Side-chain replacements in a minibinder against barstar

The target was barstar, the RNase (barnase) inhibitor, from Zymobacter palmae.

Target sequence: MSIAIIEGKAIEKEKDVYVQVASQIDFGVGYGYNYHAFLDRLGYDLERPIHIVWKDHAVSKDVLGRDFDRLVDLMEQIKRDDERFCPEGERFTFSLE

Starting minibinder: VNIADFIRDYLERMINASDDDESGLREQAFRSPGDVFEEFMRLAPGLPTAETWRQFRKENQRILQELLAERRAQ

The predicted pose of the binder on its target:
């Protein structure tokens, strides 16, 4: 089980999300700390199970605006695909707190 | 049907039908892998779903990167 906690009150820019998650889950060599690298790792490369908790997400939404919405949409699509094809315990999941 | 050949055929058609830049193509490829995988599974019934989906994800990413690199070289 790979678990990462995003401290929403500590997010000042989009890259802070990529840095926080990669400090807790091994994203491997060559990780570029950008949206497409984050998508590639979570959606394609990394073994399941994976769980991300975004604490105080409303604070992050105020700071990031549309970039917050795009990141949540990304994670939601990954979660839905895994729900279709993987048993519990072998999925990407995430929580907004 | 071979999983890599199926994926390459799908992605080539998507890329060739689109005027989007590389960022847009990555978004489009990201949105559809579940539906494409269901189509593949209809053609290859009897494969274990979770294991095949894990393989499908990895092949999708690898083949997309190959096709985008080929497009950059044009």
């Amino acid at each position: 089980m790979s678990i990462a906690i995003i401290e929403g009150k500590a997010i000042e820019k989009e890259k802070d999300v990529y840095v926080q998650v990669a400090s807790q889950i091994d994203f491997g060599v060559g990780y570029g700390y950008n949206y497409h690298a984050f998508l590639d790792r979570l959606g394609y490369d990394l073994e399941r199970p994976i769980h991300i908790v975004w604490k105080d997400h409303a604070v992050s939404k105020d700071v990031l605006g549309r970039d917050f919405d795009r990141l949540v949409d990304l994670m939601e699509q990954i979660k839905r695909d895994d729900e279709r094809f993987c048993p519990e315990g072998e999925r990407f999941t995430f929580s907004l707190e | 049907v071979n999983i890599a050949d199926f994926i390459r055929d799908y992605l080539e058609r998507m890329i060739n039908a689109s005027d989007d830049d590389e960022s847009g193509l990555r978004e489009q490829a990201f949105r559809s892998p579940g539906d494409v995988f269901e189509e593949f599974m209809r053609l290859a019934p009897g494969l274990p779903t979770a294991e095949t989906w894990r393989q499908f994800r990895k092949e999708n990413q690898r083949i997309l990167q190959e096709l985008l690199a080929e497009r950059r070289a044009q």

Every structure and effect on binding described here was computed, so each is a presumably reasonable estimate rather than a measurement.

The first step, Gln61Gly, was predicted to enhance affinity. In the binder's third helix, Gln61 had packed on target Tyr44 and hydrogen-bonded to Asp45, whereas glycine only grazed Tyr44. Nearby, binder Arg54 gained a salt bridge to Glu47, and binder Arg57 moved its backbone hydrogen bond from Gly43 to Tyr44 and packed on Arg48. Removing the side chain may have let the helix settle more favorably. This variant became the parent sequence.

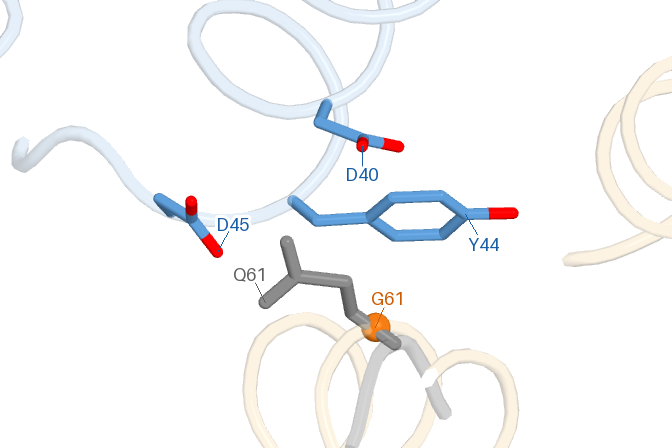
Gln61Gly beside target Asp40, Tyr44 and Asp45, with the old side chain in gray, the new in orange and target residues in blue. These views use one predicted model apiece and draw its polar contacts as dashes; a bond that most other predictions lack is treated as absent in the text.

Under Asp20Leu + Gly34Ala, predicted binding improved. Binder position 20, in a loop, had no lasting target contact with either residue. In the second helix, Gly34 had only brushed target Asp81, Arg84 and Phe85, but alanine packed against them, and binder Arg31 gained a salt bridge to Asp73 and a hydrogen bond to Gln77. A methyl group can fill a small gap and stabilize a helix, making alanine the likelier contributor, though it was not tested alone. Both replacements were kept.

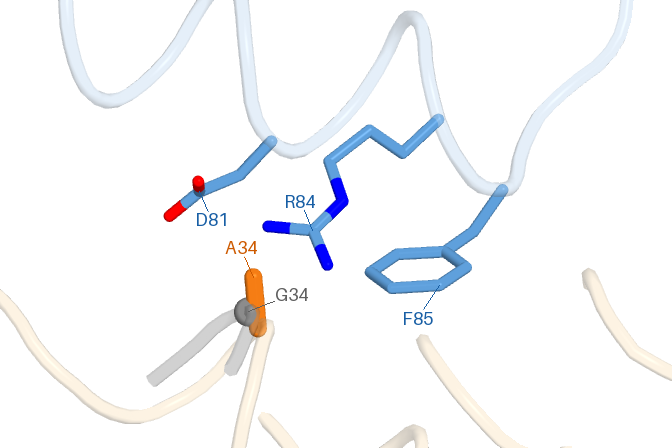
Gly34Ala with target Asp81, Arg84 and Phe85.

The next change was Met41Arg + Gln65Asn, and the modelled hold on the target tightened. Met41, in the binder's second helix, had made no steady contact, and arginine just reached target Phe85. In the third helix, the shorter amide of Asn65 hydrogen-bonded to target Asp40, which glutamine had only skimmed, while binder Arg26 lost its salt bridge to that aspartate. The exchange of partners may have helped, but the replacements' effects could not be separated. Both joined Gly61, Leu20 and Ala34 in the parent sequence.

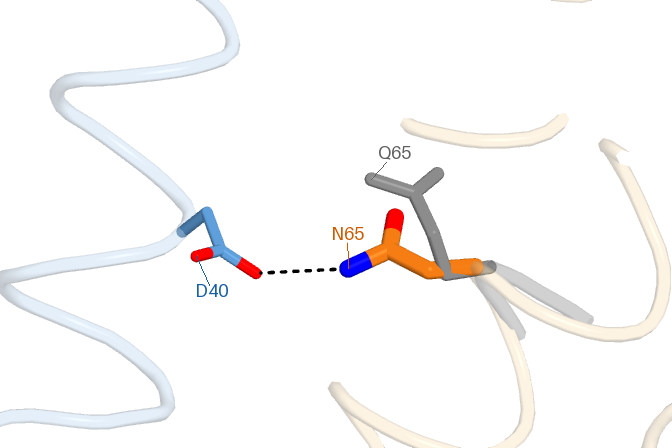
Gln65Asn with target Asp40.

Compared with the parent sequence, Tyr10His + Thr49Val gave about the same predicted binding. Position 10, in the binder's first helix, stayed out of steady contact. In the third helix, valine packed on target Phe85 as the similarly shaped threonine had, suggesting that the hydroxyl mattered little. The pair was not kept.

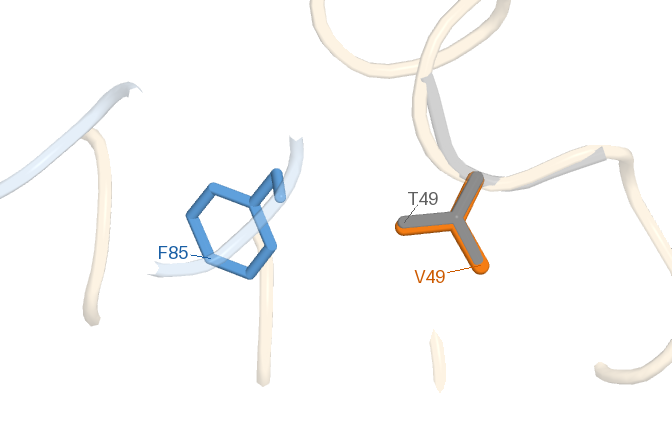
Thr49Val with target Phe85.

Ala50Ser was predicted to be roughly affinity-neutral. Ala50, in the binder's third helix, had lightly touched target Phe85, Cys86, Pro87 and Glu90. Serine packed on Cys86 and hydrogen-bonded to Glu90, but such a bond may do little more than replace bonds to water. The parent sequence stood.

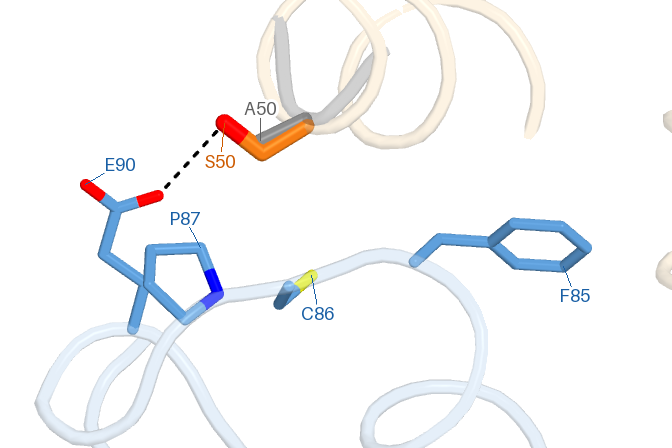
Ala50Ser with target Phe85, Cys86, Pro87 and Glu90.

With Arg31Ala + Ala34Ile, both in the binder's second helix, computed binding was far worse. Ala31 could not maintain arginine's salt bridge to target Asp73 or its hydrogen bond to Gln77. Ile34 still packed on Asp81, Arg84 and Phe85, but binder Glu27 lost its hydrogen bond to Tyr35, and binder Asp35 its salt bridge to Arg84. Lost polar contacts and crowding at position 34 could both have contributed, and the variant was dropped.

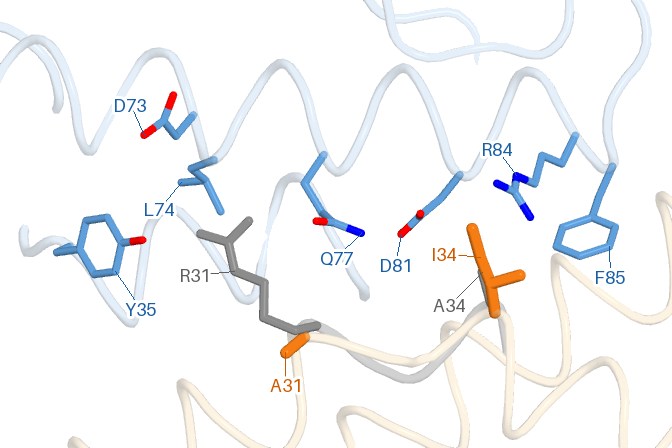
Arg31Ala + Ala34Ile with target Tyr35, Asp73, Leu74, Gln77, Asp81, Arg84 and Phe85.

Phe30Met loosened the predicted hold. From the binder's second helix, Phe30 had packed into a largely hydrophobic patch of target Leu39, Leu74, Gln77 and Ile78. Methionine kept the leucines but traded Gln77 and Ile78 for Gly43 and Tyr44, and binder Arg31 lost its hydrogen bond to Gln77. A slim, flexible chain probably filled the patch less well than a ring. Phenylalanine stayed.

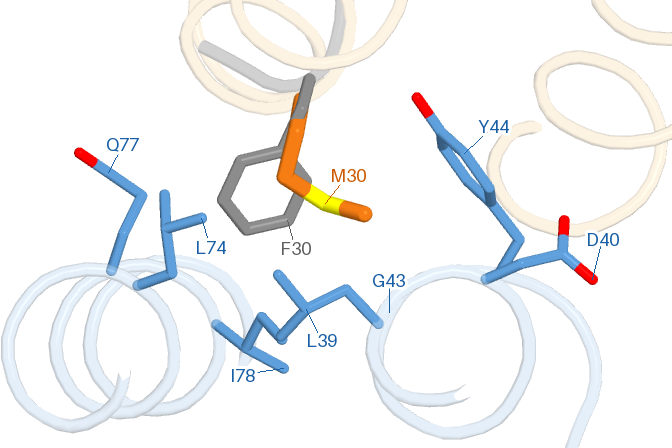
Phe30Met with target Leu39, Asp40, Gly43, Tyr44, Leu74, Gln77 and Ile78.

Relative to the parent sequence, Phe37Val produced much weaker modelled binding. Both side chains packed on target Phe85 from the binder's second helix, but valine offers less surface and no aromatic ring. The binder lost Ala34's packing on Asp81 and the salt bridges from Asp35 to Arg84 and Arg54 to Glu47. Its Arg26 regained the bridge to Asp40 and its Asn60 hydrogen-bonded to Tyr44, apparently without compensating. Valine was not retained.

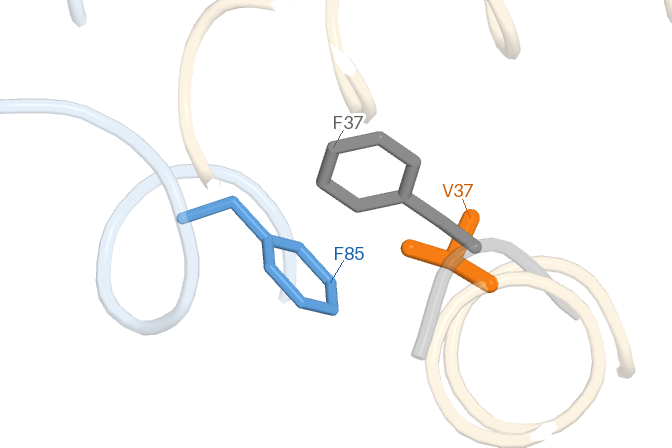
Phe37Val with target Phe85.

Phe30Tyr + Leu64Ala was predicted to reduce affinity sharply. Binder Tyr30 kept phenylalanine's partners, added packing on target Tyr44, and formed hydrogen bonds through its own backbone to Tyr44 and to the backbone of Ile78. In the third helix, Ala64 lost leucine's faint contact with Tyr44. Binder Ala34 and Asn60 also stopped packing on Arg84 and Tyr44, respectively. Burying a hydroxyl may have been costly, although the loss of leucine could also have mattered. Neither was kept.

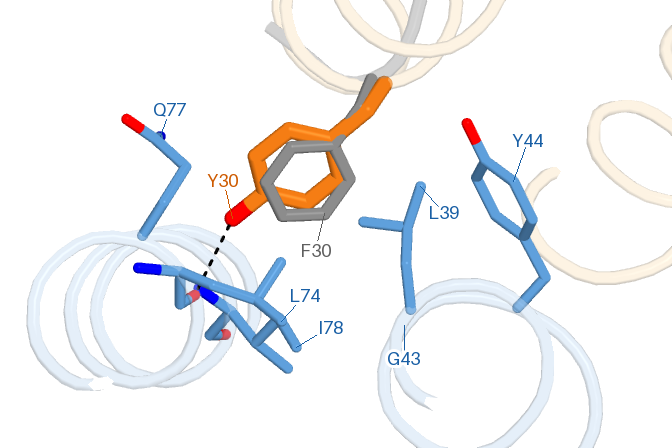
Phe30Tyr with target Leu39, Gly43, Tyr44, Leu74, Gln77 and Ile78.

Under Phe40Tyr + Gly61Gln, expected binding was far poorer. Position 40, in the binder's second helix, had no steady target contact either way. The restored Gln61 packed on target Tyr44, while binder Ala34 lost its packing on Asp81 and Arg84, and binder Trp53 its hydrogen bond to Asp82. This agreed with the earlier preference for glycine, though Tyr40 might have disturbed the binder's own fold. The pair was discarded.

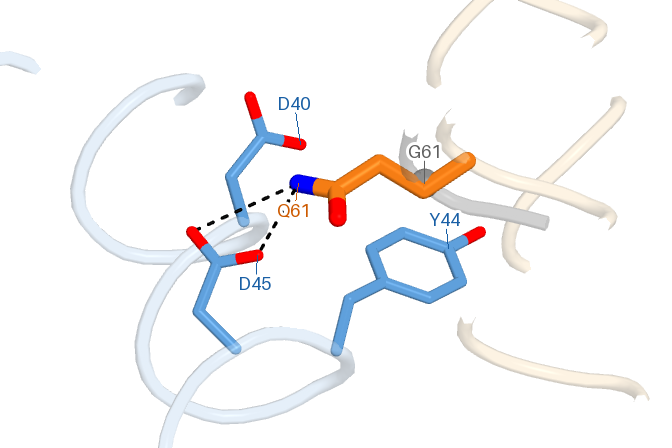
Gly61Gln with target Asp40, Tyr44 and Asp45.

The change Arg31Asn + Leu64Ile left the computed hold looser. Binder Asn31, shorter than arginine and uncharged, engaged neither target Asp73 nor Gln77. Ile64 lost leucine's light touch on Tyr44, although binder Phe30 now packed there. The missing arginine contacts seemed the likelier cause, but were not tested separately. The parent sequence was unchanged.

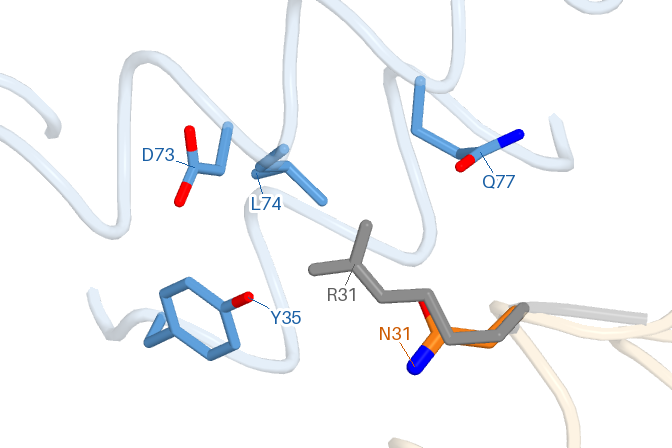
Arg31Asn with target Tyr35, Asp73, Leu74 and Gln77.

Set against the parent sequence, Thr49Phe gave much looser predicted binding. The binder's new ring packed on target Phe85 just as threonine had, so the contacts did not explain the drop. Since valine had been tolerated, the position may simply lack room for a large side chain. Threonine remained.

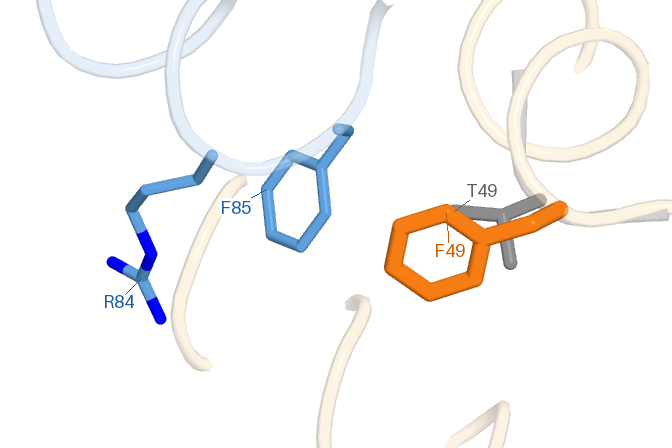
Thr49Phe with target Arg84 and Phe85.

Phe37Lys + Lys58Met was predicted to be strongly affinity-reducing. Binder Phe37 had rested on target Phe85, and Lys58, in the third helix, had made a salt bridge to Glu47 and a hydrogen bond to the Asp45 backbone. The variant could not be placed reliably on the target, so its contacts were unknown. Putting a charge beside Phe85 and removing one beside Glu47 were both plausible causes. It was set aside.

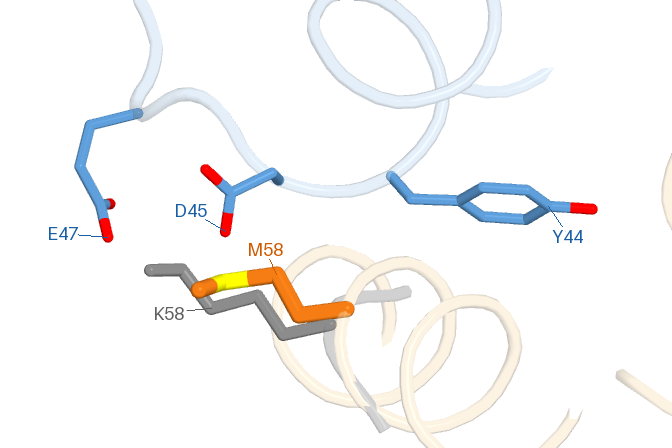
Lys58Met, with the variant laid onto the parent's pose, beside target Tyr44, Asp45 and Glu47.

With Ser23His + Glu27Val, modelled binding fell steeply. Early in the binder's second helix, Ser23 had packed on and hydrogen-bonded to target His36, and Glu27 had hydrogen-bonded to Tyr35. Neither new residue held a steady contact. Binder Arg26 also left His36 and Phe30 left Leu39 and Leu74, while binder Arg62 gained packing on Asp40. This end of the helix seemed to have lost its mooring, and the pair was dropped.

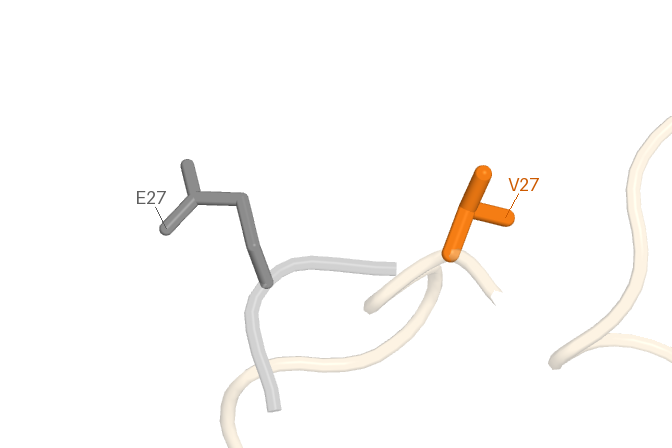
Glu27Val, with the old binder laid onto the new pose and no target residue close enough to draw.

Arg57Pro greatly loosened the predicted hold. Despite the like charge of target Arg48 nearby, binder Arg57 had packed on Gly43, Tyr44 and Arg48 and hydrogen-bonded to the backbones of Tyr44 and Leu46. Proline kept only the Tyr44 packing and, lacking a backbone NH, probably distorted the third helix. Along that helix, Arg54, Asn60 and Asn65 lost interactions with target Glu47, Tyr44 and Asp40, respectively. Arginine was retained.

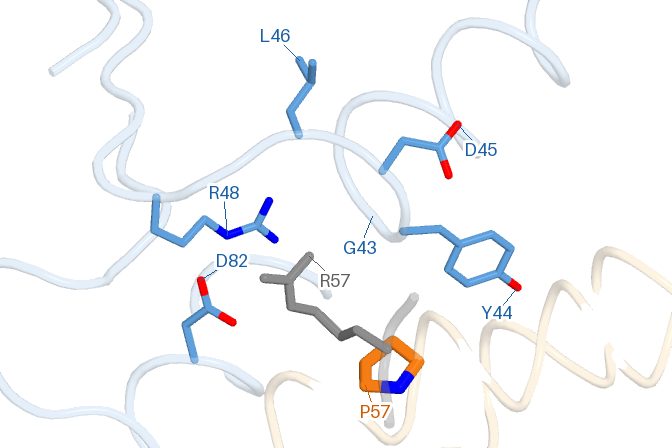
Arg57Pro with target Gly43, Tyr44, Asp45, Leu46, Arg48 and Asp82.

In comparison with the parent sequence, Ala29Ser + Ala34Trp produced far weaker computed binding. In the binder's second helix, Ser29 turned alanine's slight contact with target Tyr44 into a hydrogen bond, and the Phe30 backbone also bonded to Tyr44. Trp34 packed on Arg84 and Phe85 but not Asp81, and binder Asp35 lost its salt bridge to Arg84. The indole was probably too bulky, though serine's share was unknown. Neither was carried forward.

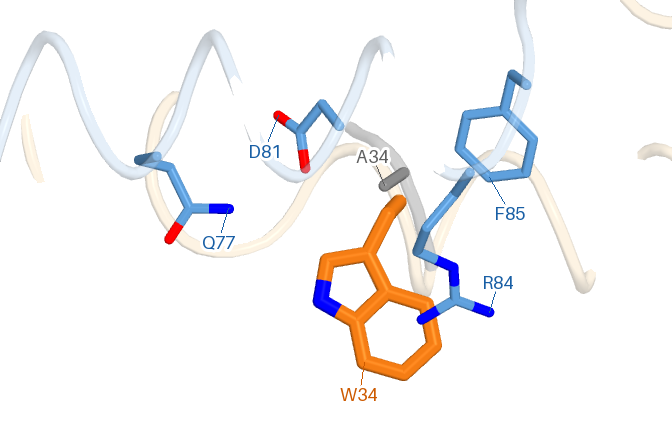
Ala34Trp with target Gln77, Asp81, Arg84 and Phe85.

Arg26Phe was predicted to lower affinity greatly. In the binder's second helix, Arg26 had packed on target His36, and phenylalanine extended this to Leu39, Asp40 and Tyr44. Binder Phe30 gained packing on Tyr44, while Ala34 lost it on Arg84. The broader contact did not explain the result; perhaps the ring shifted the helix, or the positive charge had been useful near Asp40. Arginine stayed.

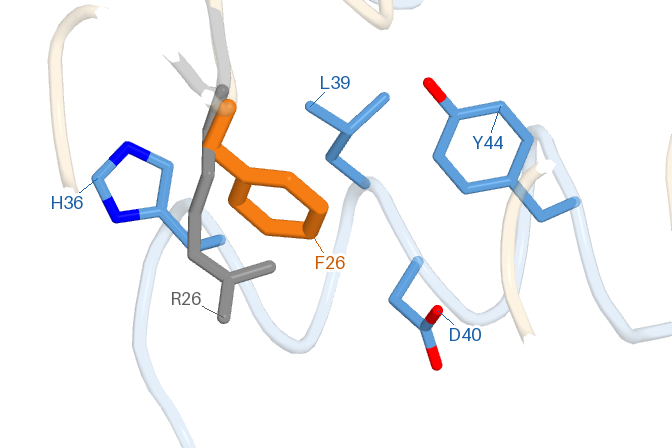
Arg26Phe with target His36, Leu39, Asp40 and Tyr44.

Under Ala34Val + Arg54Val, predicted binding was much worse. Binder Val34 kept alanine's partners, but the salt bridge from binder Asp35 to target Arg84 disappeared, as it had with isoleucine and tryptophan, again suggesting crowding. In the third helix, Val54 lost arginine's packing and salt bridge with Glu47. Either loss could have mattered, and the variant was not kept.

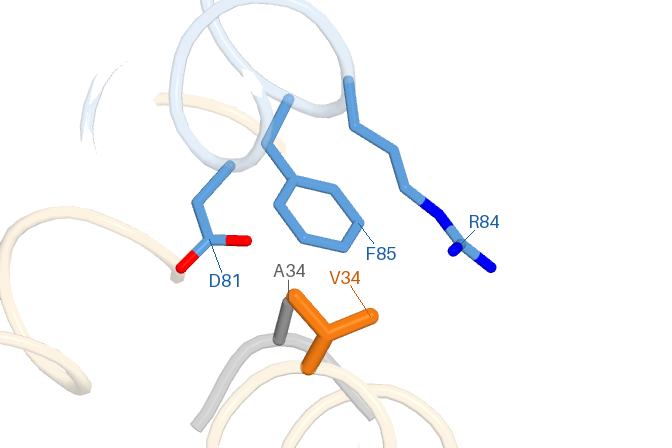
Ala34Val with target Asp81, Arg84 and Phe85.

The change Glu27Asp + Ala29Arg made the modelled hold far looser. Binder Asp27 kept glutamate's charge but, being shorter, perhaps could not reach target Tyr35, and Arg29 found no steady partner. Binder Ser23 lost its hydrogen bond to His36 and Phe30 came away from Leu39 and Leu74, while Pro33 gained packing on Tyr44. Either replacement might have displaced the second helix, and both were dropped.

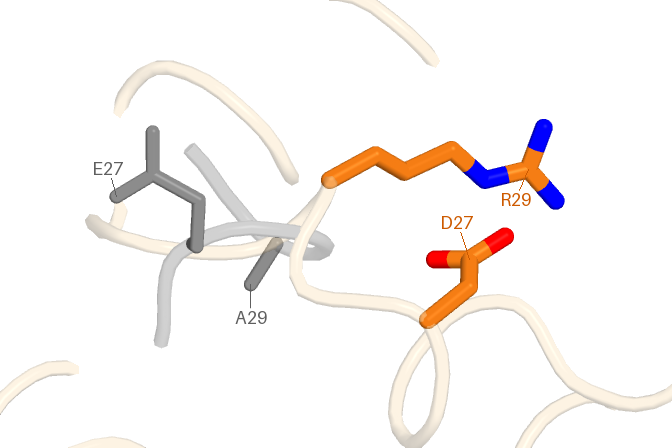
Glu27Asp + Ala29Arg, with the old binder laid onto the new pose and no target residue close enough to draw.

The best design was therefore the one reached at the third step, carrying Asp20Leu + Gly34Ala + Met41Arg + Gln61Gly + Gln65Asn. It was predicted to bind far better than the starting design, with a confidently modelled interface.

Final minibinder: VNIADFIRDYLERMINASDLDESGLREQAFRSPADVFEEFRRLAPGLPTAETWRQFRKENGRILNELLAERRAQ

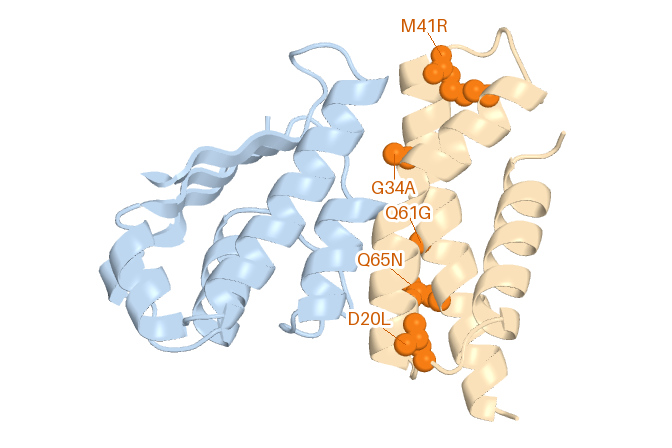
The whole final complex, with the target in pale blue, the binder in pale orange and side chains that differ from the start as orange spheres.

Overall, the predictions favored an interface carried by the binder's second and third helices. They preferred phenylalanine at position 30, against target Leu39, Leu74, Gln77 and Ile78, and at position 37, against Phe85. Binder Trp53 and Glu38 also packed on Phe85 but were never varied. Small residues suited the closely fitting positions: alanine at 34, threonine or valine at 49, and glycine at 61.

Around this packing, the favored design paired binder Ser23 and Arg26 with target His36, Glu27 with Tyr35, Arg31 with Asp73 and Gln77, Asp35 and Glu38 with Arg84, Arg54 and Lys58 with Glu47, and Asn65 with Asp40. Binder Arg57 supplied hydrogen bonds to the backbone of Tyr44 and Leu46. Many of these preferences rested on paired replacements and so were less certain.

The predictions argued against anything larger than alanine at 34, aromatic rings at 26 or 49, giving up phenylalanine at 30 or 37, proline at 57, and shortening or neutralizing the charged side chains that reached the target. Added contacts alone were a poor guide, and the modelled gains came with modest changes that left the central packing in place.